Shaping a nanobody against microsporidian ribosomal protein L23A

A tyrosine, with its broad aromatic ring and hydrogen-bonding tip, sits between a leucine and an alanine on one strand of our target. That target is L23A, a protein of the 60S ribosomal subunit, from Microsporidia.

Target sequence: MDALKKNSGHSRNLVPKVPRNTPNDIILYALTTEKAARCMDQFNTLVFYVEKTSTKPEIKKAITELYGFKVKKVNTLINKHGKKAYVRFDEKDAALEIASRIGAI

Starting nanobody (VHH): QLQLVESGGGLVQAGGSMRLSCAASRNIANFQVGWHRQAPGKQRELVAKIVNTLTLYADSVKGRFTISRDNTKNTVYLQMNSLKVEDTAVYYCAAVDNETDELYWGQGTQVTVSS

The predicted pose of the binder on its target:
């Protein structure tokens, strides 16, 4: 149950419209392909398609919020099918742990 | 290189059933396939997917929706039962080439559940 915001007219403020930086606004599809599995094993890295205008800091924040592991580095590339993010984690085997939790392996 | 076309959407009363179809322009046996939906003012969310022989469902649709595929017809289906008003959304078919990671989306089909 979302709390009702007390914003009937009196303070026209200024709860901002929902920003597009919730994790579900940014992280669109976790890849479970053979290439993605190799990234998990060899580079402690998960691969996602992400919202095309998202930035590396936004992606890093979203992943940390979703899964609770510190992100070491995010690399992105854009192809004709979307924007891919390669998210490398600091903690050993974090990518495999996350993949197991979300059913990717 | 791959086109996906959804069909079968429309208006249905709460408690009713509907089956969506997603026709692929070529063989998709080596693809992971699934359905996503986007309600007004919300972002697109996973509904169901097939990875090899494993099916996965969002908690909100478990027990009510069934994903299946017919590789001989290059078609993916979503059977939706016991529909609720909150199932109202545009439903999108998705396919990922298992070898190349290329992601393809359909154009979507509207499902509207009225009370």
């Amino acid at each position: 149950m979302d709390a009702l915001k007390k914003n009937s007219g009196h303070s026209r403020n200024l709860v901002p419209k929902v920003p597009r930086n919730t994790p579900n606004d940014i992280i669109l599809y976790a890849l479970t392909t053979e290439k993605a599995a190799r990234c998990m094993d060899q580079f402690n890295t998960l691969v996602f398609y992400v919202e095309k205008t998202s930035t590396k800091p936004e992606i890093k924040k979203a992943i940390t919020e979703l899964y609770g592991f510190k992100v070491k580095k995010v690399n992105t590339l854009i192809n004709k099918h979307g924007k891919k993010a390669y998210v490398r984690f600091d903690e050993k085997d974090a990518a495999l742990e996350i993949a197991s939790r979300i059913g990717a392996i | 290189q791959l086109q996906l076309v959804e069909s079968g959407g429309g208006l249905v009363q709460a408690g009713g059933s509907m089956r969506l179809s997603c026709a692929a322009s070529r063989n998709i046996a080596n693809f992971q396939v699934g359905w996503h939906r986007q309600a007004p003012g919300k972002q697109r969310e996973l509904v169901a997917k097939i990875v090899n022989t494993l099916t996965l469902y969002a908690d909100s649709v478990k027990g009510r929706f069934t994903i299946s595929r017919d590789n001989t017809k290059n078609t993916v289906y979503l059977q939706m039962n016991s529909l609720k008003v909150e199932d109202t959304a545009v439903y999108y078919c998705a396919a990922v080439d298992n070898e190349t990671d290329e992601l393809y989306w359909g154009q979507g089909t509207q499902v509207t559940v009225s009370s």

All structures and binding effects here are computed predictions, and none is measured. Residues are numbered sequentially along each chain, not by an antibody scheme. Every substitution is made in the nanobody, whose binding loops are CDR1, CDR2 and CDR3. Each mutant is built on and compared with the best design so far, initially the starting nanobody, which the model cannot place on the target with confidence.

1. Q: What does Val96Leu/Leu103Asp do in CDR3, where neither original residue has reliable contacts? A: The mutant is predicted to bind worse and is set aside. It enlarges one hydrophobic side chain and swaps another for a charge, but its placement is also uncertain, so contacts cannot explain the result.

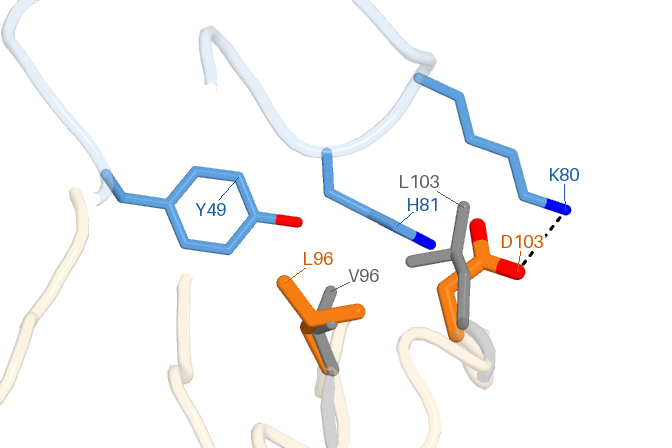
Val96Leu/Leu103Asp near target Tyr49, Lys80 and His81, with the old binder laid onto the new pose, old side chains gray, new ones orange and target residues blue. These views use one predicted model apiece and draw its polar contacts as dashes; the description keeps to bonds found in a majority of the models.

2. Q: What about Leu54Ile/Val96Leu, which changes a CDR2 and a CDR3 residue, both without a defined partner? A: This mutant is predicted to bind far better and becomes the best design so far. A confident pose appears, with Leu96 against target Tyr29 and Tyr49, and Ile54 grazing target Arg101, Ile102 and Gly103. Leucine's longer reach plausibly suits the two aromatic rings, though neither substitution is tested alone.

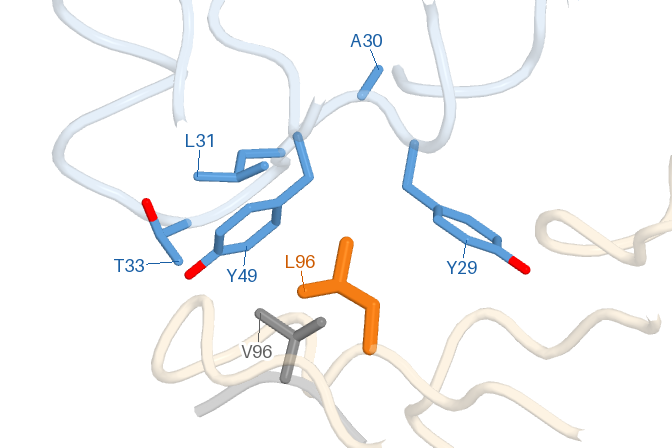
Val96Leu among target Tyr29, Leu31 and Tyr49.

3. Q: Gly34 in CDR1 only brushes target Tyr29, so how does Gly34Pro fare? A: It is far less likely to bind, by the model. No dependable pose remains. Proline adds bulk, restricts the backbone and removes its amide hydrogen, any of which could disturb a close fit beside the tyrosine.

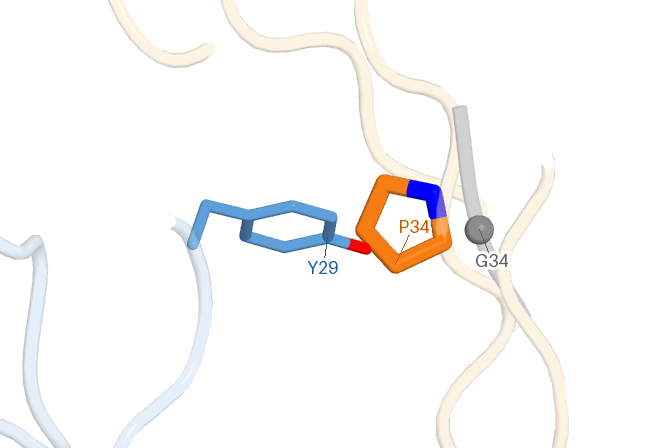
Gly34Pro beside target Tyr29, laid onto the earlier pose.

4. Q: Val51 in CDR2 rests on target Gly103, and Asn98 in CDR3 hydrogen-bonds to target Thr32. What follows from Val51Phe/Asn98Leu? A: The pair is predicted to be very harmful, and the placement becomes uncertain. Phenylalanine may be too large to lie against the target loop, while leucine's side chain cannot hydrogen-bond. Either could be responsible.

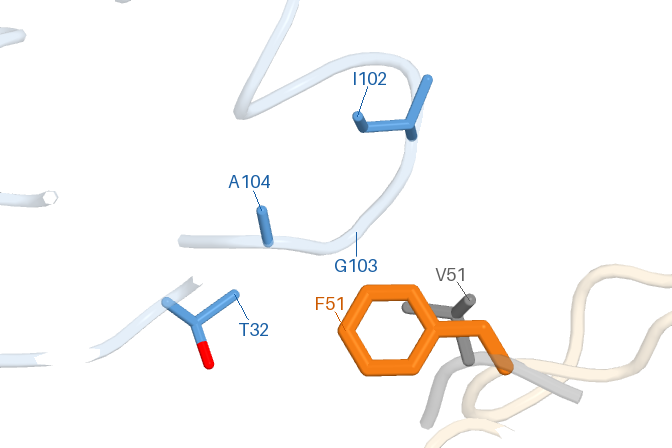
Val51Phe with target Ile102, Gly103 and Ala104.

5. Q: What happens when Leu96Asp replaces the leucine lying against target Tyr29 and Tyr49? A: The nanobody is predicted to bind far worse. The model no longer settles on a pose. Aspartate is shorter and charged, and covering it with aromatic rings would probably strip away its water with little compensation.

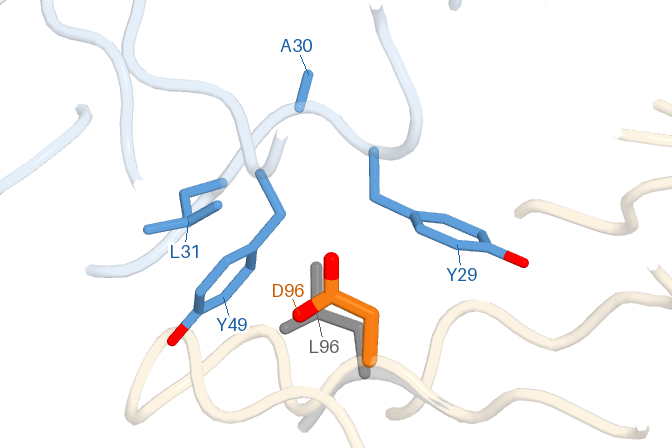
Leu96Asp near target Tyr29 and Tyr49, laid onto the earlier pose.

6. Q: Asn52 in CDR2 hydrogen-bonds to the backbone of target Gly103, while Leu96 meets the two target tyrosines. How does Asn52Tyr/Leu96Arg compare? A: By the score it is far inferior, and its contacts cannot be assigned. Position 96 may dislike charge of either sign, but replacing the small hydrogen-bonding Asn52 with a bulky ring could also contribute.

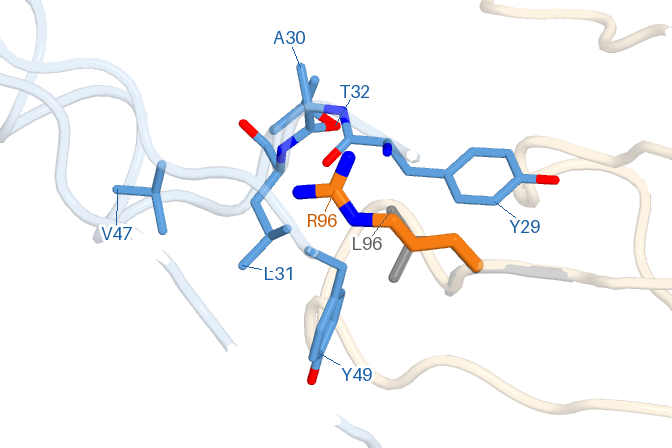
Leu96Arg near target Tyr29, Leu31 and Tyr49, laid onto the earlier pose.

7. Q: Thr100 in CDR3 lightly touches target Thr33. What does removing a methyl group with Thr100Ser do? A: The substitution is predicted to be helpful and is carried forward. Serine makes the same faint contact, so the interface offers no clear explanation. An unbranched residue may simply suit the loop's shape.

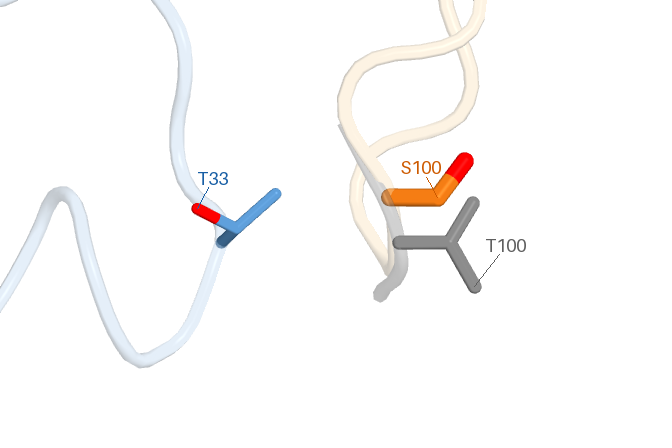
Thr100Ser next to target Thr33.

8. Q: How does Leu96Asp/Asn98Arg behave, given that Leu96 contacts target Tyr29 and Tyr49 and Asn98 bonds to target Thr32? A: The model finds it much less likely to bind and gives no trustworthy pose. Leu96Asp alone already brings a large predicted loss, so all we learn about Arg98 is that it does not rescue it.

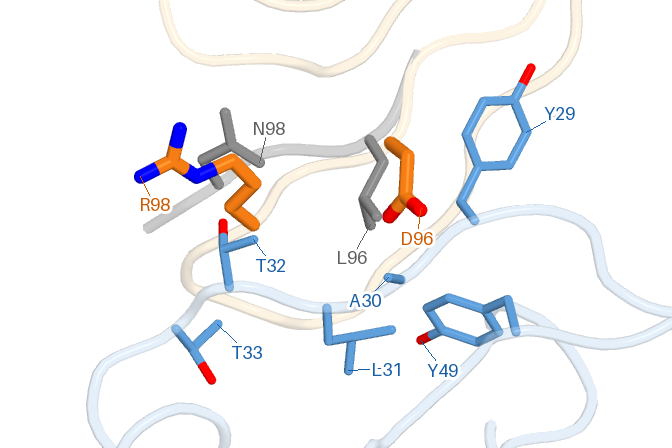
Leu96Asp/Asn98Arg near target Tyr29, Thr32 and Tyr49, laid onto the earlier pose.

9. Q: Gln32 in CDR1 lies against target Tyr29 and hydrogen-bonds to the backbone of target Ala30. What is the effect of Gln32Asn? A: The mutant is predicted to bind far worse. Asparagine merely grazes both residues, and the hydrogen bond is gone. It carries the same amide on a stalk one carbon shorter, so reach is the likely problem.

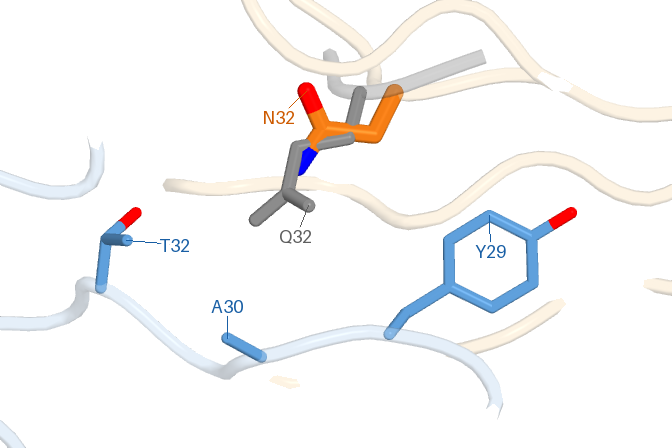
Gln32Asn with target Tyr29, Ala30 and Thr32.

10. Q: And Asn98Ser, which shortens the CDR3 residue that hydrogen-bonds to target Thr32? A: It is superior by the score and joins the best design so far. The link to target Thr32 is now a backbone hydrogen bond. A smaller polar residue perhaps lets the two loops meet more comfortably.

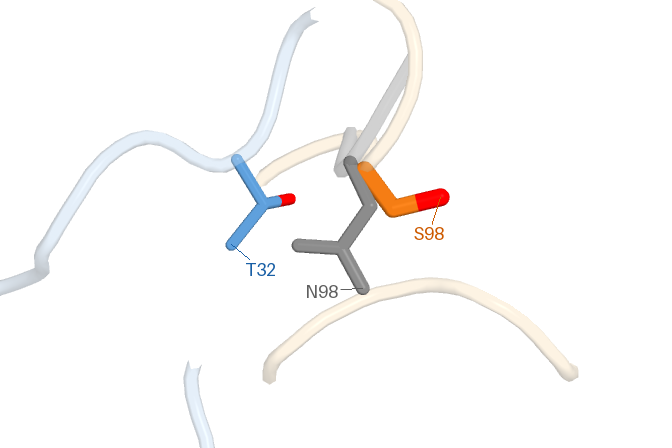
Asn98Ser beside target Thr32.

11. Q: Val51 sits against target Gly103, and Ser100 skims target Thr33. Where does Val51Ile/Ser100Thr lead? A: It is predicted to bind worse. Ile51 only brushes target Ile102 and Gly103, while Thr100 keeps the light touch on target Thr33. Undoing the earlier serine gain probably costs something, and looser packing at position 51 may add to it.

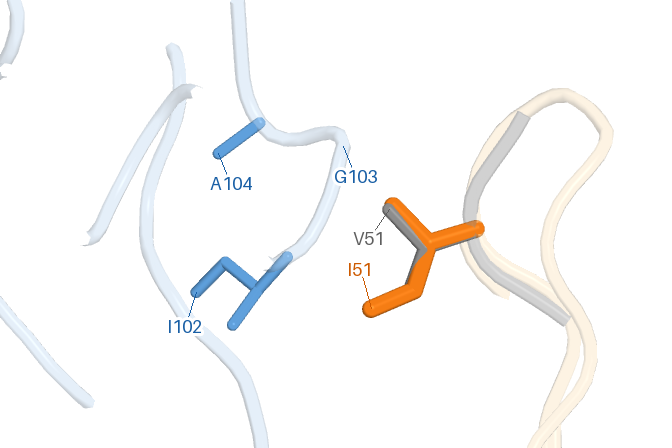
Val51Ile with target Ile102, Gly103 and Ala104.

12. Q: Leu103 in CDR3 nestles against target Tyr29 and Tyr49 and makes a backbone hydrogen bond to target His81. What does Leu103Tyr bring? A: The mutant is far inferior by the score. Tyrosine keeps those contacts and adds packing against target His81, but the nanobody's Val51 loses its packing against target Gly103. The larger ring may shift the fit enough to loosen CDR2.

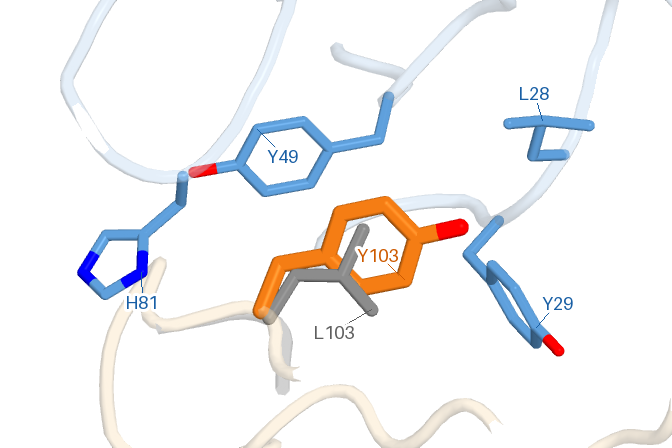
Leu103Tyr among target Tyr29, Tyr49 and His81.

13. Q: Asp101 in CDR3 has a salt bridge with target Lys84 and a backbone hydrogen bond to target Tyr49. How does Asp101Glu turn out? A: It is predicted to be very harmful. Both interactions survive, and glutamate adds packing against target Leu31, so the contacts do not explain the loss. Holding a longer, more flexible side chain in place is one possible cost.

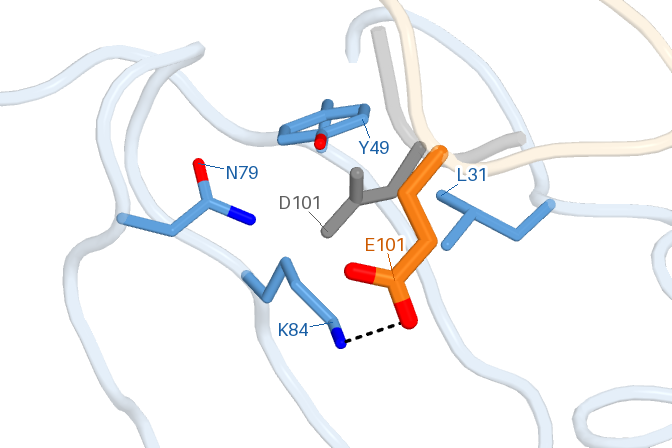
Asp101Glu with target Leu31, Tyr49 and Lys84.

14. Q: What comes of Gly34Thr, at the CDR1 position that scarcely reaches target Tyr29? A: Binding is far less likely, by the model. Threonine packs against that tyrosine and hydrogen-bonds to it, but the pose shifts. The nanobody's His36 loses its hydrogen bond to the tyrosine, its Lys49 stops packing there, and its Val51 comes off target Gly103. The added side chain appears to displace its neighbors' contacts.

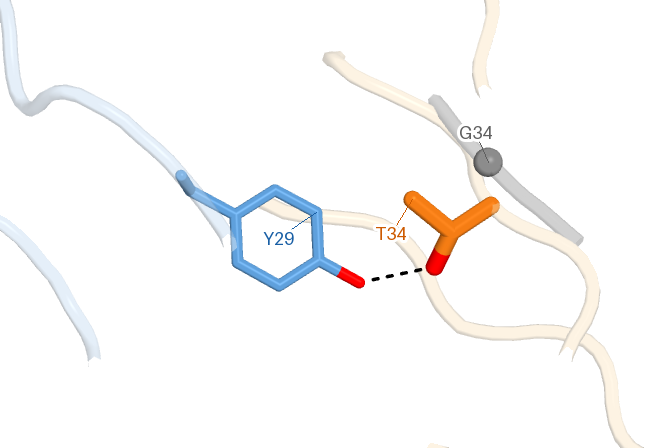
Gly34Thr beside target Tyr29.

15. Q: In CDR3, Ala94 touches target Tyr29 and Ser98 makes a backbone hydrogen bond to target Thr32. What about Ala94Ile/Ser98Asp? A: This pair is predicted to bind far worse. Both positions keep their partners, yet the nanobody's His36 and Leu103 stop packing against target Tyr29, as does Val51 against target Gly103. Isoleucine may crowd the tyrosine, although the new charge at 98 cannot be ruled out.

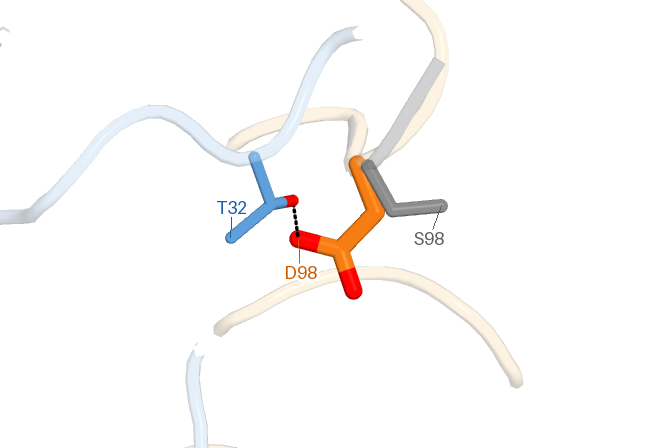
Ser98Asp next to target Thr32.

16. Q: How does Gly34Glu do in place of glycine's glancing contact with target Tyr29? A: By the score it is far inferior, with no reliable placement. Proline, threonine and glutamate differ widely in chemistry yet share this outcome, which suggests that position 34 has little room for a side chain.

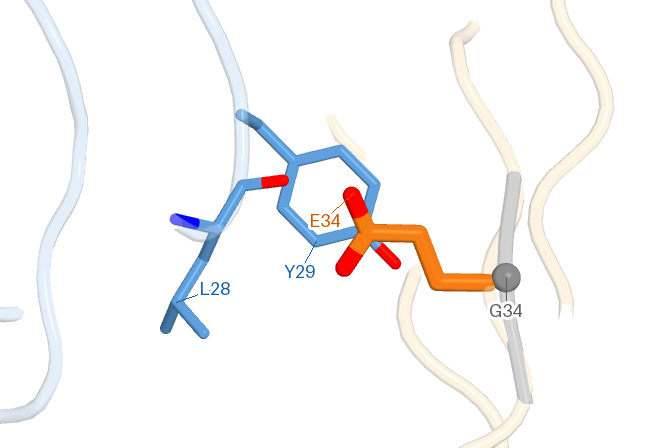
Gly34Glu near target Leu28 and Tyr29, laid onto the earlier pose.

17. Q: Gln32 engages target Tyr29 and Ala30, while the nanobody's Leu103 engages target Tyr29, Tyr49 and His81. What does Gln32Glu/Leu103Ser do? A: The combination is predicted to be very harmful and leaves the pose unresolved. Glutamate lacks glutamine's hydrogen-bond donor, and serine lacks leucine's hydrophobic surface. Both are plausible causes.

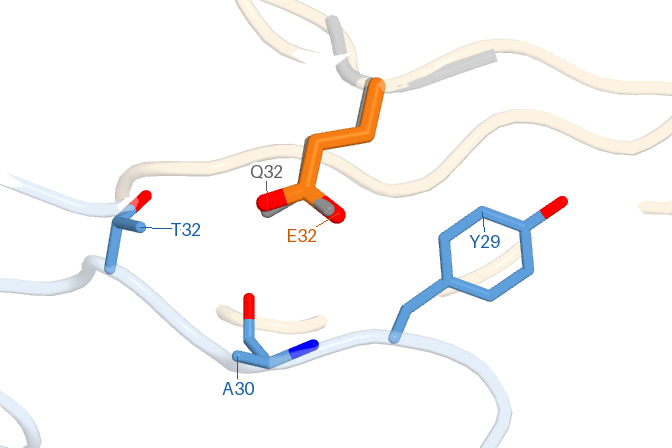
Gln32Glu near target Tyr29 and Ala30, laid onto the earlier pose.

18. Q: With Val51 against target Gly103 and Leu103 against both target tyrosines, how does Val51Ile/Leu103Ser fare? A: The model rates it far less likely to bind and cannot place it confidently. Both mutants containing Ser103 lose their pose, hinting that leucine's packing matters, but neither isolates that substitution.

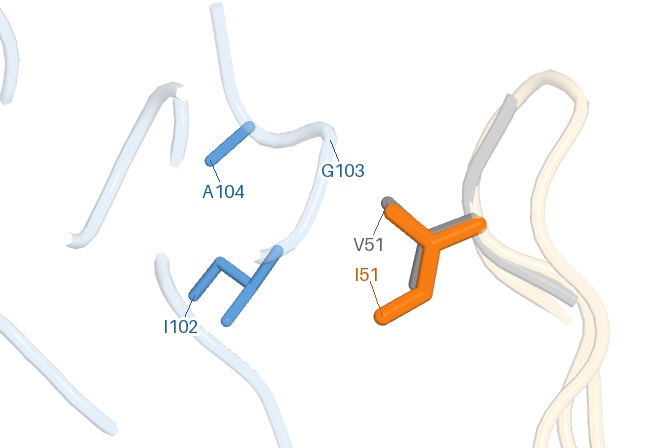
Val51Ile near target Ile102, Gly103 and Ala104, laid onto the earlier pose.

The best design overall is mutant 10, carrying Leu54Ile/Val96Leu/Asn98Ser/Thr100Ser. It has a confidently modelled interface and is predicted to bind far better than the start.

Final sequence: QLQLVESGGGLVQAGGSMRLSCAASRNIANFQVGWHRQAPGKQRELVAKIVNTITLYADSVKGRFTISRDNTKNTVYLQMNSLKVEDTAVYYCAALDSESDELYWGQGTQVTVSS

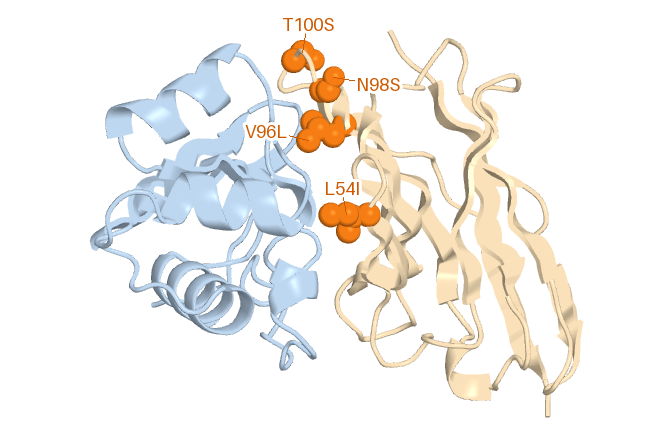
The final complex, with the target pale blue, the nanobody pale orange and the side chains that differ from the start as orange spheres.

So what does this target want? The predictions favor a close fit around target Tyr29, supplied by the nanobody's Gln32, His36, Lys49, Ala94, Leu96 and Leu103. The two leucines also cover target Tyr49, and medium-sized hydrophobic side chains appear to suit both positions. Glutamine at 32 has the reach to bond to the target backbone, while glycine at 34 seems to leave room for the ring.

Around that center, the predictions favor serines at 98 and 100 and aspartate at 101, facing target Lys84. In CDR2, compact Val51 and hydrogen-bonding Asn52 hold target Gly103. The nanobody's Glu102 and Tyr104 lie against target His81, though neither is varied here.

The modelled results argue against charge at 96, added bulk at 34, a shorter amide at 32, a longer acid at 101 and tyrosine at 103. They also warn against judging a substitution by its own contacts, since a mutant can gain one locally, lose others across the interface and be predicted to bind far worse.